Fitting an antibody Fv to a helix-turn-helix protein

The binder covered two helices, the turn between them and a neighbouring strand on its target, a sigma factor-like helix-turn-helix DNA-binding protein from Limosilactobacillus.

Target sequence: MDSKQQIKQAVQVSKLYYLDGATQAEIGKKLNLSRPTISRLLQFAREKNIVKISINDPLSNIEDLQHQLKKVSTKGCHY

Starting Fv: VH: QVQLQQSGAEVKKPGESLKISCKGSGYTADYSVDGWVRQMPGKGLEWMGIISDYSGTTRYSPSFQGQVTISADKSISTAYMQWSSLKASDTAMYYCARKDVTLTGNIITITPDAFDIWGQGTMVTVSS VL: DIQMTQSPSTLSASVGDRVTITCRASQSIGDNLAWYQQKPGKAPKLLIYQASTLQSGVPSRFSGSESGTEFTLTISSLQPDDFATYYCQQYESYPLTFGQGTKLEIK

The predicted pose of the binder on its target:
Amino acid sequence: MDSKQQIKQAVQVSKLYYLDGATQAEIGKKLNLSRPTISRLLQFAREKNIVKISINDPLSNIEDLQHQLKKVSTKGCHY
Amino acid sequence: QVQLQQSGAEVKKPGESLKISCKGSGYTADYSVDGWVRQMPGKGLEWMGIISDYSGTTRYSPSFQGQVTISADKSISTAYMQWSSLKASDTAMYYCARKDVTLTGNIITITPDAFDIWGQGTMVTVSS
Amino acid sequence: DIQMTQSPSTLSASVGDRVTITCRASQSIGDNLAWYQQKPGKAPKLLIYQASTLQSGVPSRFSGSESGTEFTLTISSLQPDDFATYYCQQYESYPLTFGQGTKLEIK
Repeated sequence: MDSKQQIKQAVQVSKLYYLDGATQAEIGKKLNLSRPTISRLLQFAREKNIVKISINDPLSNIEDLQHQLKKVSTKGCHY
Repeated sequence: QVQLQQSGAEVKKPGESLKISCKGSGYTADYSVDGWVRQMPGKGLEWMGIISDYSGTTRYSPSFQGQVTISADKSISTAYMQWSSLKASDTAMYYCARKDVTLTGNIITITPDAFDIWGQGTMVTVSS
Repeated sequence: DIQMTQSPSTLSASVGDRVTITCRASQSIGDNLAWYQQKPGKAPKLLIYQASTLQSGVPSRFSGSESGTEFTLTISSLQPDDFATYYCQQYESYPLTFGQGTKLEIK
């Protein structure tokens, strides 16, 4: 499978999986692909930044809050 | 931070209709997949079905097919479950759960591929 | 339909213990398995997805593993906050199915 074809399949599989809520079994039946192939295409989509995972990371939330506090602190730098 | 607020507890008689809701707040995602889970008193979790607000596609557990209707209104970030005729055996806690999806051009931003956002539950009591 | 058989149904343990909870799928599900924690009167909380991937904010004492169709949740050193009921759920195919649950109690 060439890189362009793999990207097209990864996008197609990702839309079905994440947007439509299809299971890997449903996608396999629809596209005539094995579950290992679908799992690899989903992983490829993440590796190539076609899919980004939004993580509710406590440290990420702290960094966002620290960034917002820096913006306020810079403007109100009298405290 | 996304939060799910479910409608309040319901006390009903057999044969009555009911529609319960699950509303998202703090919501920044473009689309969601919403699932419904039943828990009978003292029992485990049962998956009932899901809806995609992107495609409108619903999928039901065979145990609930034809017994409930799942729907969504994307404009108000709300999913619904509806009974046309309640039974005493419908007495249970009902949870909604949500997976968020955001599209930025061709990039799909998701939460985990399992349900990580849950409502507080709606207790439904059906008794004569 | 894929059945998830969870064991044990009840587990008694002390703070500091290593505990193991097992789910067996009736057929291959790959790594399409989640673990949830539920405390009385509360909604389930996602602990682990893709069999072994720890959800953000979940303590590292929780881990998941798989061998064929057998999936294991391990708590390496039990804390007071960990006494709850635990459920596995497969999401390989519809209908999605839960195990029957494991109640983890203070010994």

Binder residues are marked VH or VL and numbered sequentially along each chain; unmarked residues belong to the target. All structures and binding effects came from computation rather than measurement. Each round altered the working design, the best sequence up to that point.

Round 1. With the starting design as the baseline, changing VL tyrosine 94 to leucine raised predicted affinity. In CDR-L3, the tyrosine had hydrogen-bonded to the Gly21 backbone and rested against Thr23 and Glu26. Leucine gave up the bond but kept the packing, and VH Arg59 gained contact with Ala22. The smaller side chain may have let the target's turn settle more snugly. The replacement was kept.

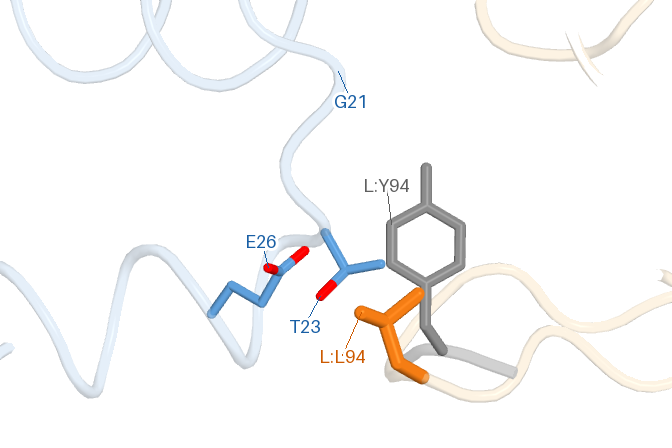
VL tyrosine 94 (gray) to leucine (orange), with target Gly21, Thr23 and Glu26 in blue. The close-ups each come from a single predicted structure, whose polar contacts are dashed; the text follows the consensus of the predictions, so the two can differ.

Round 2. The sequence containing VH threonine 102 to isoleucine, VH asparagine 106 to aspartate and VL leucine 96 to tyrosine was predicted to bind far more loosely. VH Thr102 had lacked a steady partner, while VH Asn106 had only grazed Ile50, and VL Leu96 Thr23. No reliable complex emerged, and these faint contacts did not explain the loss.

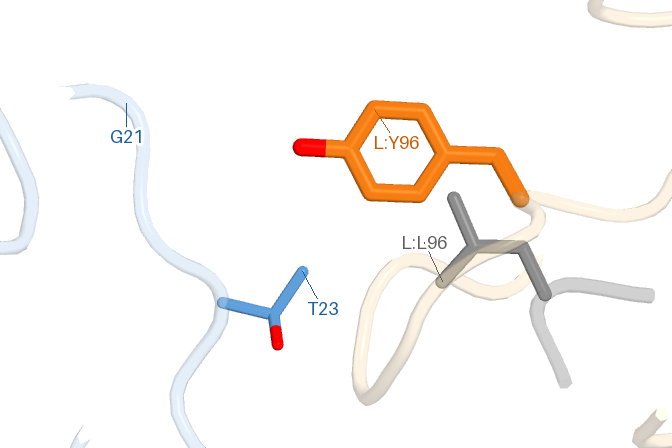
VL leucine 96 to tyrosine, near target Gly21 and Thr23.

Round 3. The VH arginine 59 to leucine variant bound far worse in the model, with no dependable placement. From CDR-H2, arginine had formed salt bridges with Asp20 and Glu26 and a hydrogen bond to the Asp20 backbone. Leucine's side chain could supply neither, which probably left this acidic patch poorly matched.

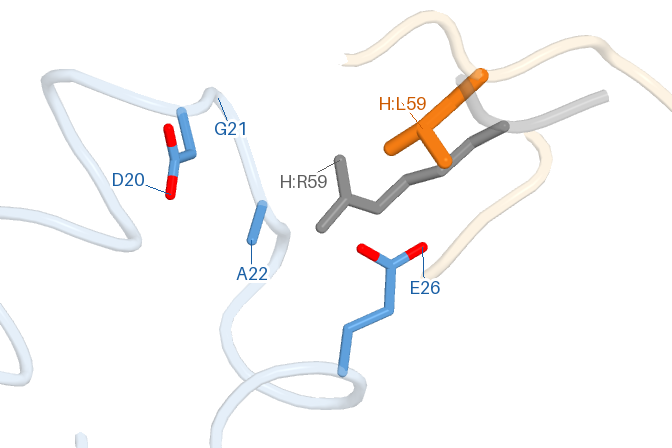
VH arginine 59 to leucine, with target Asp20, Ala22 and Glu26.

Round 4. For the variant with VH valine 33 to tyrosine, VH valine 101 to tyrosine and VL glutamate 92 to glutamine, the modelled interface bound far worse. The valines had lain against Gly21 and Leu19, respectively, and the glutamate had paired with Arg35. The new arrangement was uncertain; crowding by the rings or loss of the charge could have been responsible.

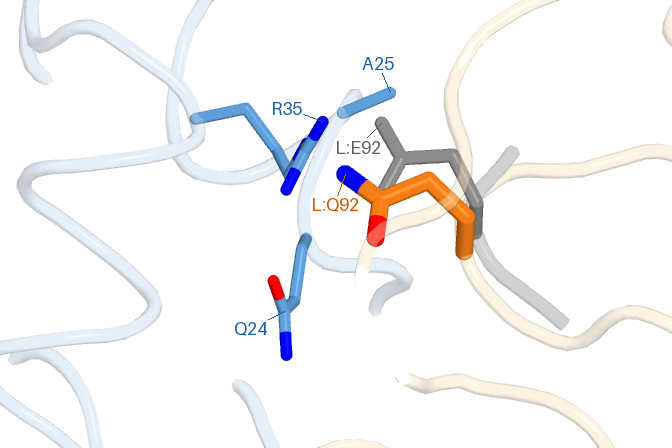
VL glutamate 92 to glutamine, overlaid on the earlier pose with target Gln24, Ala25 and Arg35.

Round 5. Next came VL leucine 96 to serine, which greatly worsened predicted binding. Leucine had only brushed Thr23, so direct contact did not explain why no convincing complex formed. Its nonpolar bulk may have supported the loops where VH and VL meet.

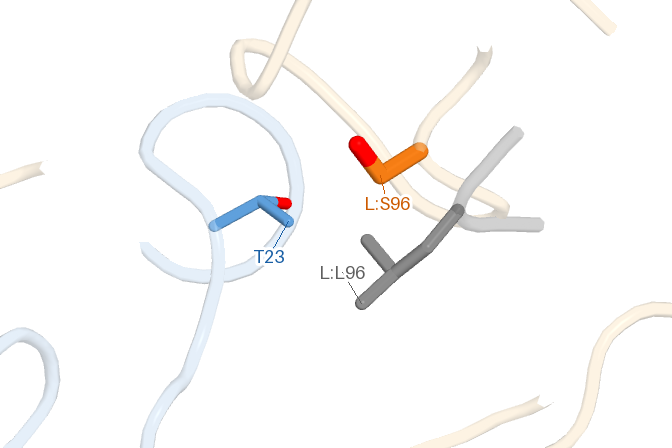
VL leucine 96 to serine, beside target Thr23.

Round 6. Against the working design, VL tyrosine 91 to serine kept predicted affinity near baseline. The ring had skimmed Tyr17 and Thr23; serine retained only the faint Thr23 contact, while VH Asp113 gained packing against Tyr18. The ring appeared dispensable, but the replacement was not kept.

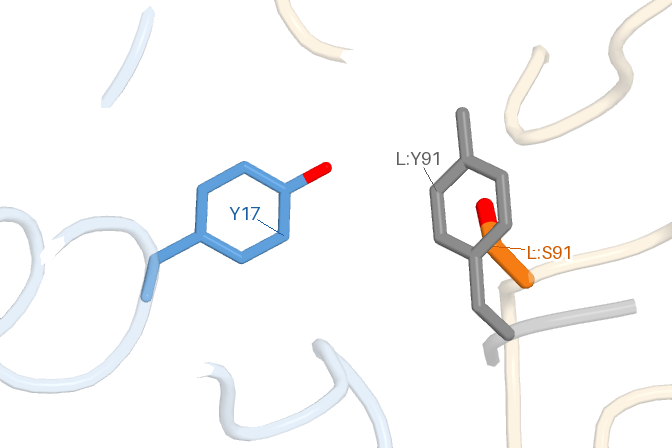
VL tyrosine 91 to serine, beside target Tyr17.

Round 7. The sequence containing VH threonine 109 to glutamine, VL glutamate 92 to leucine and VL serine 93 to leucine bound far more loosely in the prediction, and its position was unresolved. The threonine and serine had made only glancing contacts. Losing the glutamate's salt bridge to Arg35 was a plausible cause, though it was not isolated.

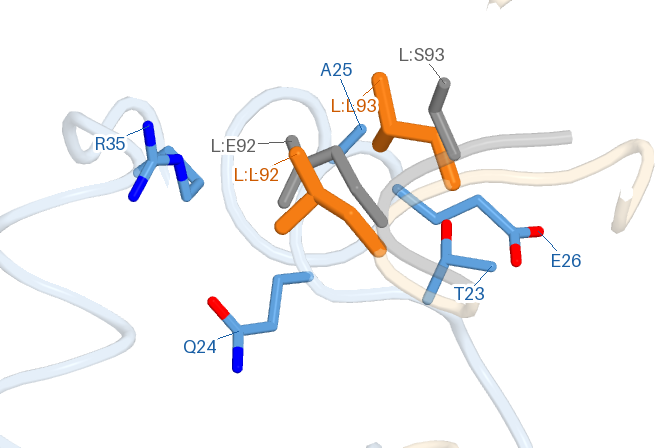
VL glutamate 92 and serine 93, each to leucine, overlaid on the earlier pose with target Thr23, Ala25 and Arg35.

Round 8. The variant with VH serine 55 to histidine, VH threonine 109 to leucine and VL glutamate 92 to threonine was predicted to bind far worse. The serine had hydrogen-bonded to Asp20, and the charge facing Arg35 was again removed. Without a trustworthy structure, the three effects could not be separated.

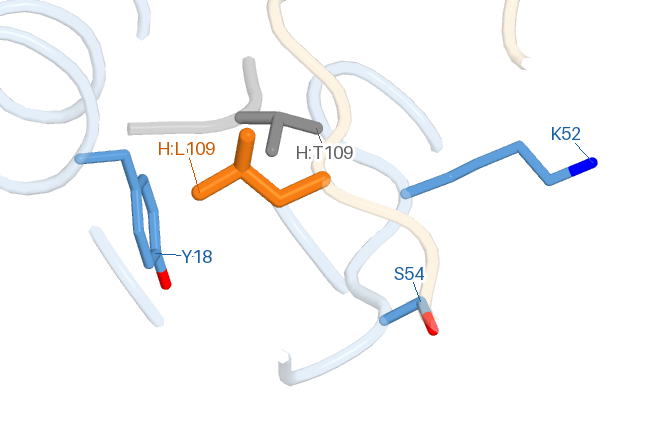
VH threonine 109 to leucine, with target Tyr18, Lys52 and Ser54.

Round 9. For the VH isoleucine 108 to serine variant, the computed interface bound far worse and was poorly defined. This CDR-H3 isoleucine had nestled against Ser14, Lys15 and Val51 while its backbone hydrogen-bonded to those of Ile50 and Lys52. Serine could offer the same backbone bonds, suggesting that hydrophobic packing had held the pairing in place.

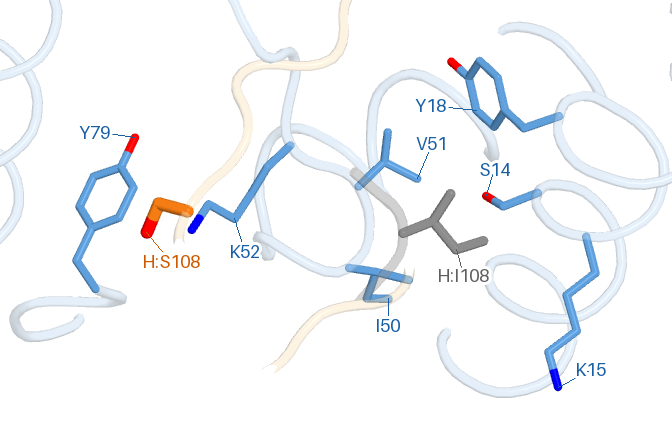
VH isoleucine 108 to serine, overlaid on the earlier pose with target Ser14, Lys15 and Val51.

Round 10. Then came VH valine 33 to isoleucine, VH threonine 102 to isoleucine and VH proline 112 to alanine, which together greatly improved predicted binding. VH Ile33 in CDR-H1 met Gly21 as valine had, and the other two positions had no steady contact before or after. Nearby, VH Asp113 left Tyr17, gaining a hydrogen bond to Tyr18 and a salt bridge with Arg46. CDR-H3 may have shifted favorably, though no single replacement could be credited. All three entered the working design.

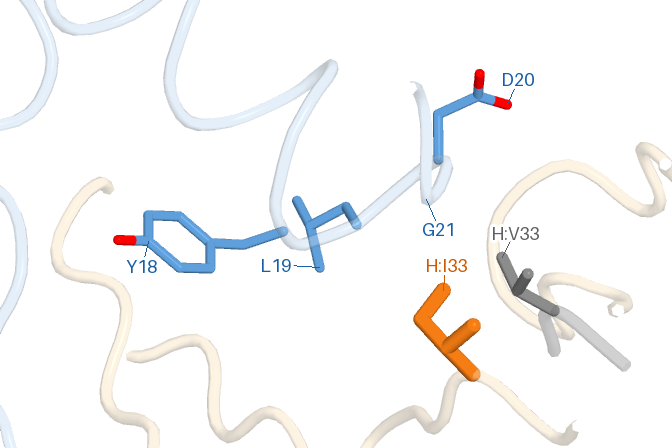
VH valine 33 to isoleucine, with target Tyr18 through Gly21.

Round 11. Relative to the new working design, VH isoleucine 33 to threonine, VH serine 52 to threonine and VH aspartate 113 to serine sharply lowered predicted affinity. The isoleucine had covered Gly21, the serine had hydrogen-bonded to the Leu19 backbone, and the aspartate had engaged Tyr18 and Arg46. Disturbing any of these might explain why no credible complex appeared.

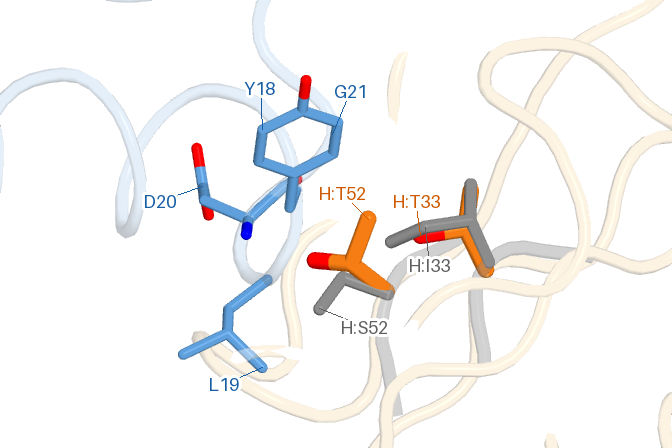
VH isoleucine 33 and serine 52, each to threonine, overlaid on the earlier pose with target Tyr18 through Gly21.

Round 12. The sequence containing VH threonine 109 to glutamine, VH aspartate 113 to glutamine and VL serine 28 to tyrosine was predicted to bind more loosely. VH Gln109 stayed peripheral, and neutral VH Gln113 lost the bonds to Tyr18 and Arg46. New packing of VL Tyr28 against Arg35, and of VH Ile108 against Val51, apparently did not compensate.

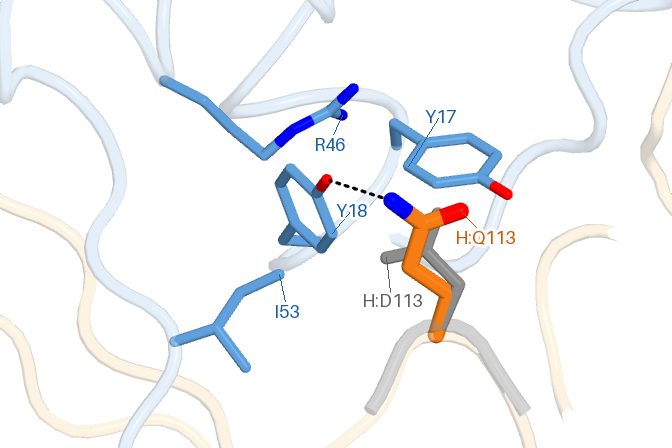
VH aspartate 113 to glutamine, with target Tyr17, Tyr18, Arg46 and Ile53.

Round 13. The variant with VH serine 52 to isoleucine, VL glycine 30 to tyrosine and VL leucine 96 to histidine bound far worse in the model and could not be placed reliably. Isoleucine lacked a hydroxyl for the Leu19 backbone, tyrosine added bulk near Arg35, and histidine altered a position already sensitive in round 5. Each could have contributed.

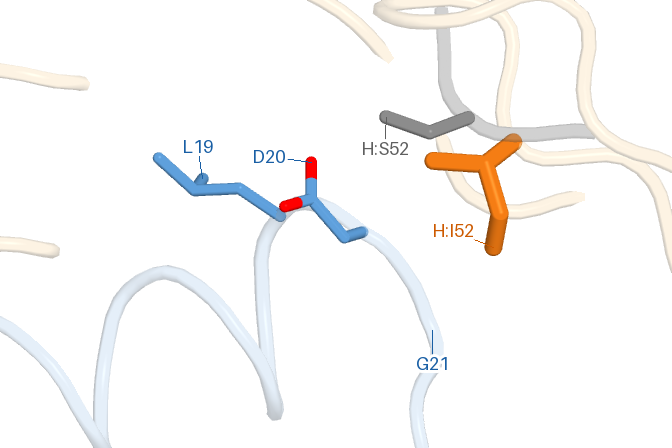
VH serine 52 to isoleucine, with target Leu19, Asp20 and Gly21.

Round 14. For the VH asparagine 106 to aspartate variant, the modelled interface bound about as before. Asparagine had grazed Lys15 and Ile50, whereas aspartate formed a salt bridge with Lys15 and leaned on Val11. The cost of drawing charges out of water may have cancelled the gain. The working design stood.

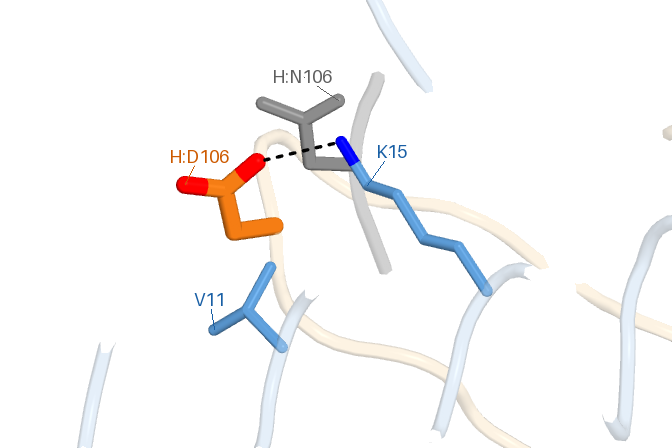
VH asparagine 106 to aspartate, with target Val11 and Lys15.

Round 15. Next were VH arginine 59 to serine, VH asparagine 106 to glutamate and VH isoleucine 108 to threonine, which greatly worsened predicted binding and left the geometry in doubt. The charge facing Asp20 and Glu26 was gone, and the side chain against Ser14, Lys15 and Tyr18 became smaller and more polar. Rounds 3 and 9 made both likely causes.

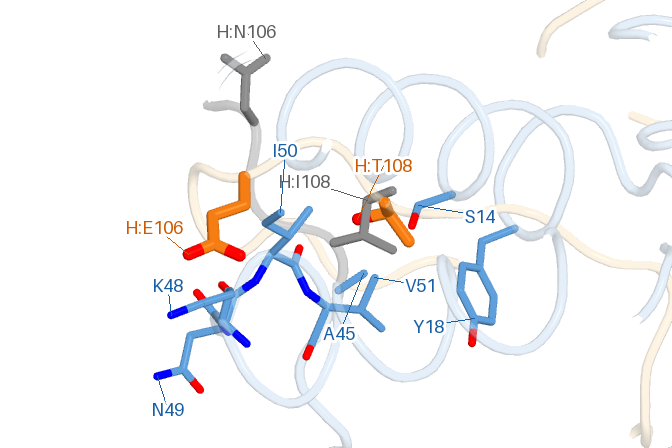
VH isoleucine 108 to threonine and VH asparagine 106 to glutamate, overlaid on the earlier pose with target Ser14, Tyr18, Lys48 and Ile50.

Round 16. With the working design as the baseline, VH isoleucine 110 to phenylalanine, VL tyrosine 91 to phenylalanine and VL serine 93 to lysine steeply lowered predicted affinity. VH Ile110 had fitted among Tyr18, Val51 and Ile53, pairing its backbone with Lys52 and Ser54; both VL residues had been marginal. A ring might have pried the strands apart, but no reliable structure confirmed this.

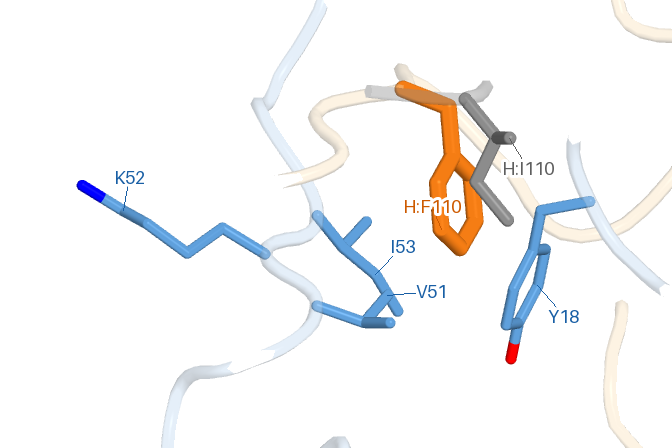
VH isoleucine 110 to phenylalanine, with target Tyr18, Val51, Lys52 and Ile53.

Round 17. The sequence containing VH threonine 57 to arginine, VH valine 101 to isoleucine and VH asparagine 106 to aspartate was predicted to bind about as tightly as the working design. VH Arg57 exchanged a hydrogen bond to Asp20 for a salt bridge, VH Asp106 paired with Lys15, and VH Ile101 stayed against Leu19. Leu19 also gained VH Ile108 as a partner but lost VH Tyr31. The changes seemed to balance, and none was kept.

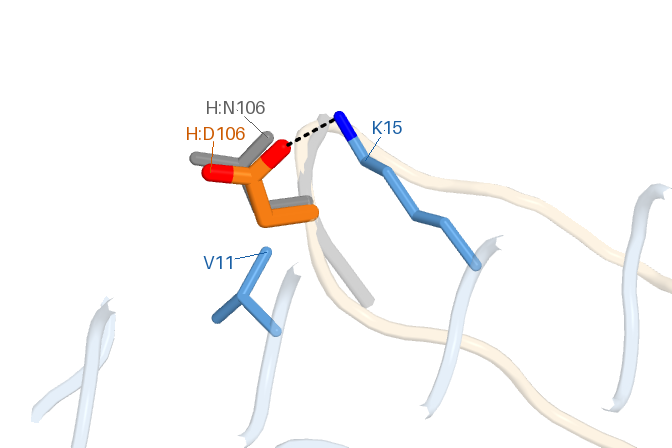
VH asparagine 106 to aspartate, beside target Val11 and Lys15.

The best design came from round 10 and was predicted to bind far better than the start. It carried VL Leu94, VH Ile33, VH Ile102 and VH Ala112.

Final sequence: VH: QVQLQQSGAEVKKPGESLKISCKGSGYTADYSIDGWVRQMPGKGLEWMGIISDYSGTTRYSPSFQGQVTISADKSISTAYMQWSSLKASDTAMYYCARKDVILTGNIITITADAFDIWGQGTMVTVSS VL: DIQMTQSPSTLSASVGDRVTITCRASQSIGDNLAWYQQKPGKAPKLLIYQASTLQSGVPSRFSGSESGTEFTLTISSLQPDDFATYYCQQYESLPLTFGQGTKLEIK

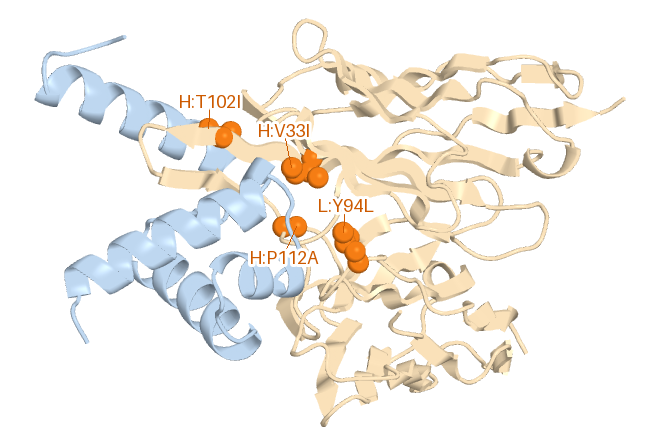
The final complex, with the target pale blue, the binder pale orange and the replaced side chains as orange spheres.

The predictions favored a CDR-H3 paired with the target's strand, with branched hydrophobic side chains at VH 108 and 110. They also favored matched charges: VH Arg59 facing Asp20 and Glu26 and, on evidence from combined replacements only, VH Asp113 facing Arg46 and VL Glu92 facing Arg35. Around the turn, they favored leucines at VL 94 and 96 and, less certainly, small hydrogen-bonding residues at VH 52 and 55. VH Ile33, Ile102 and Ala112 were favored as a set. Extra salt bridges to Lys15 or Asp20 brought no clear predicted gain. The clearest things to avoid were removing the charge at VH 59 and putting a small polar residue at VH 108 or VL 96.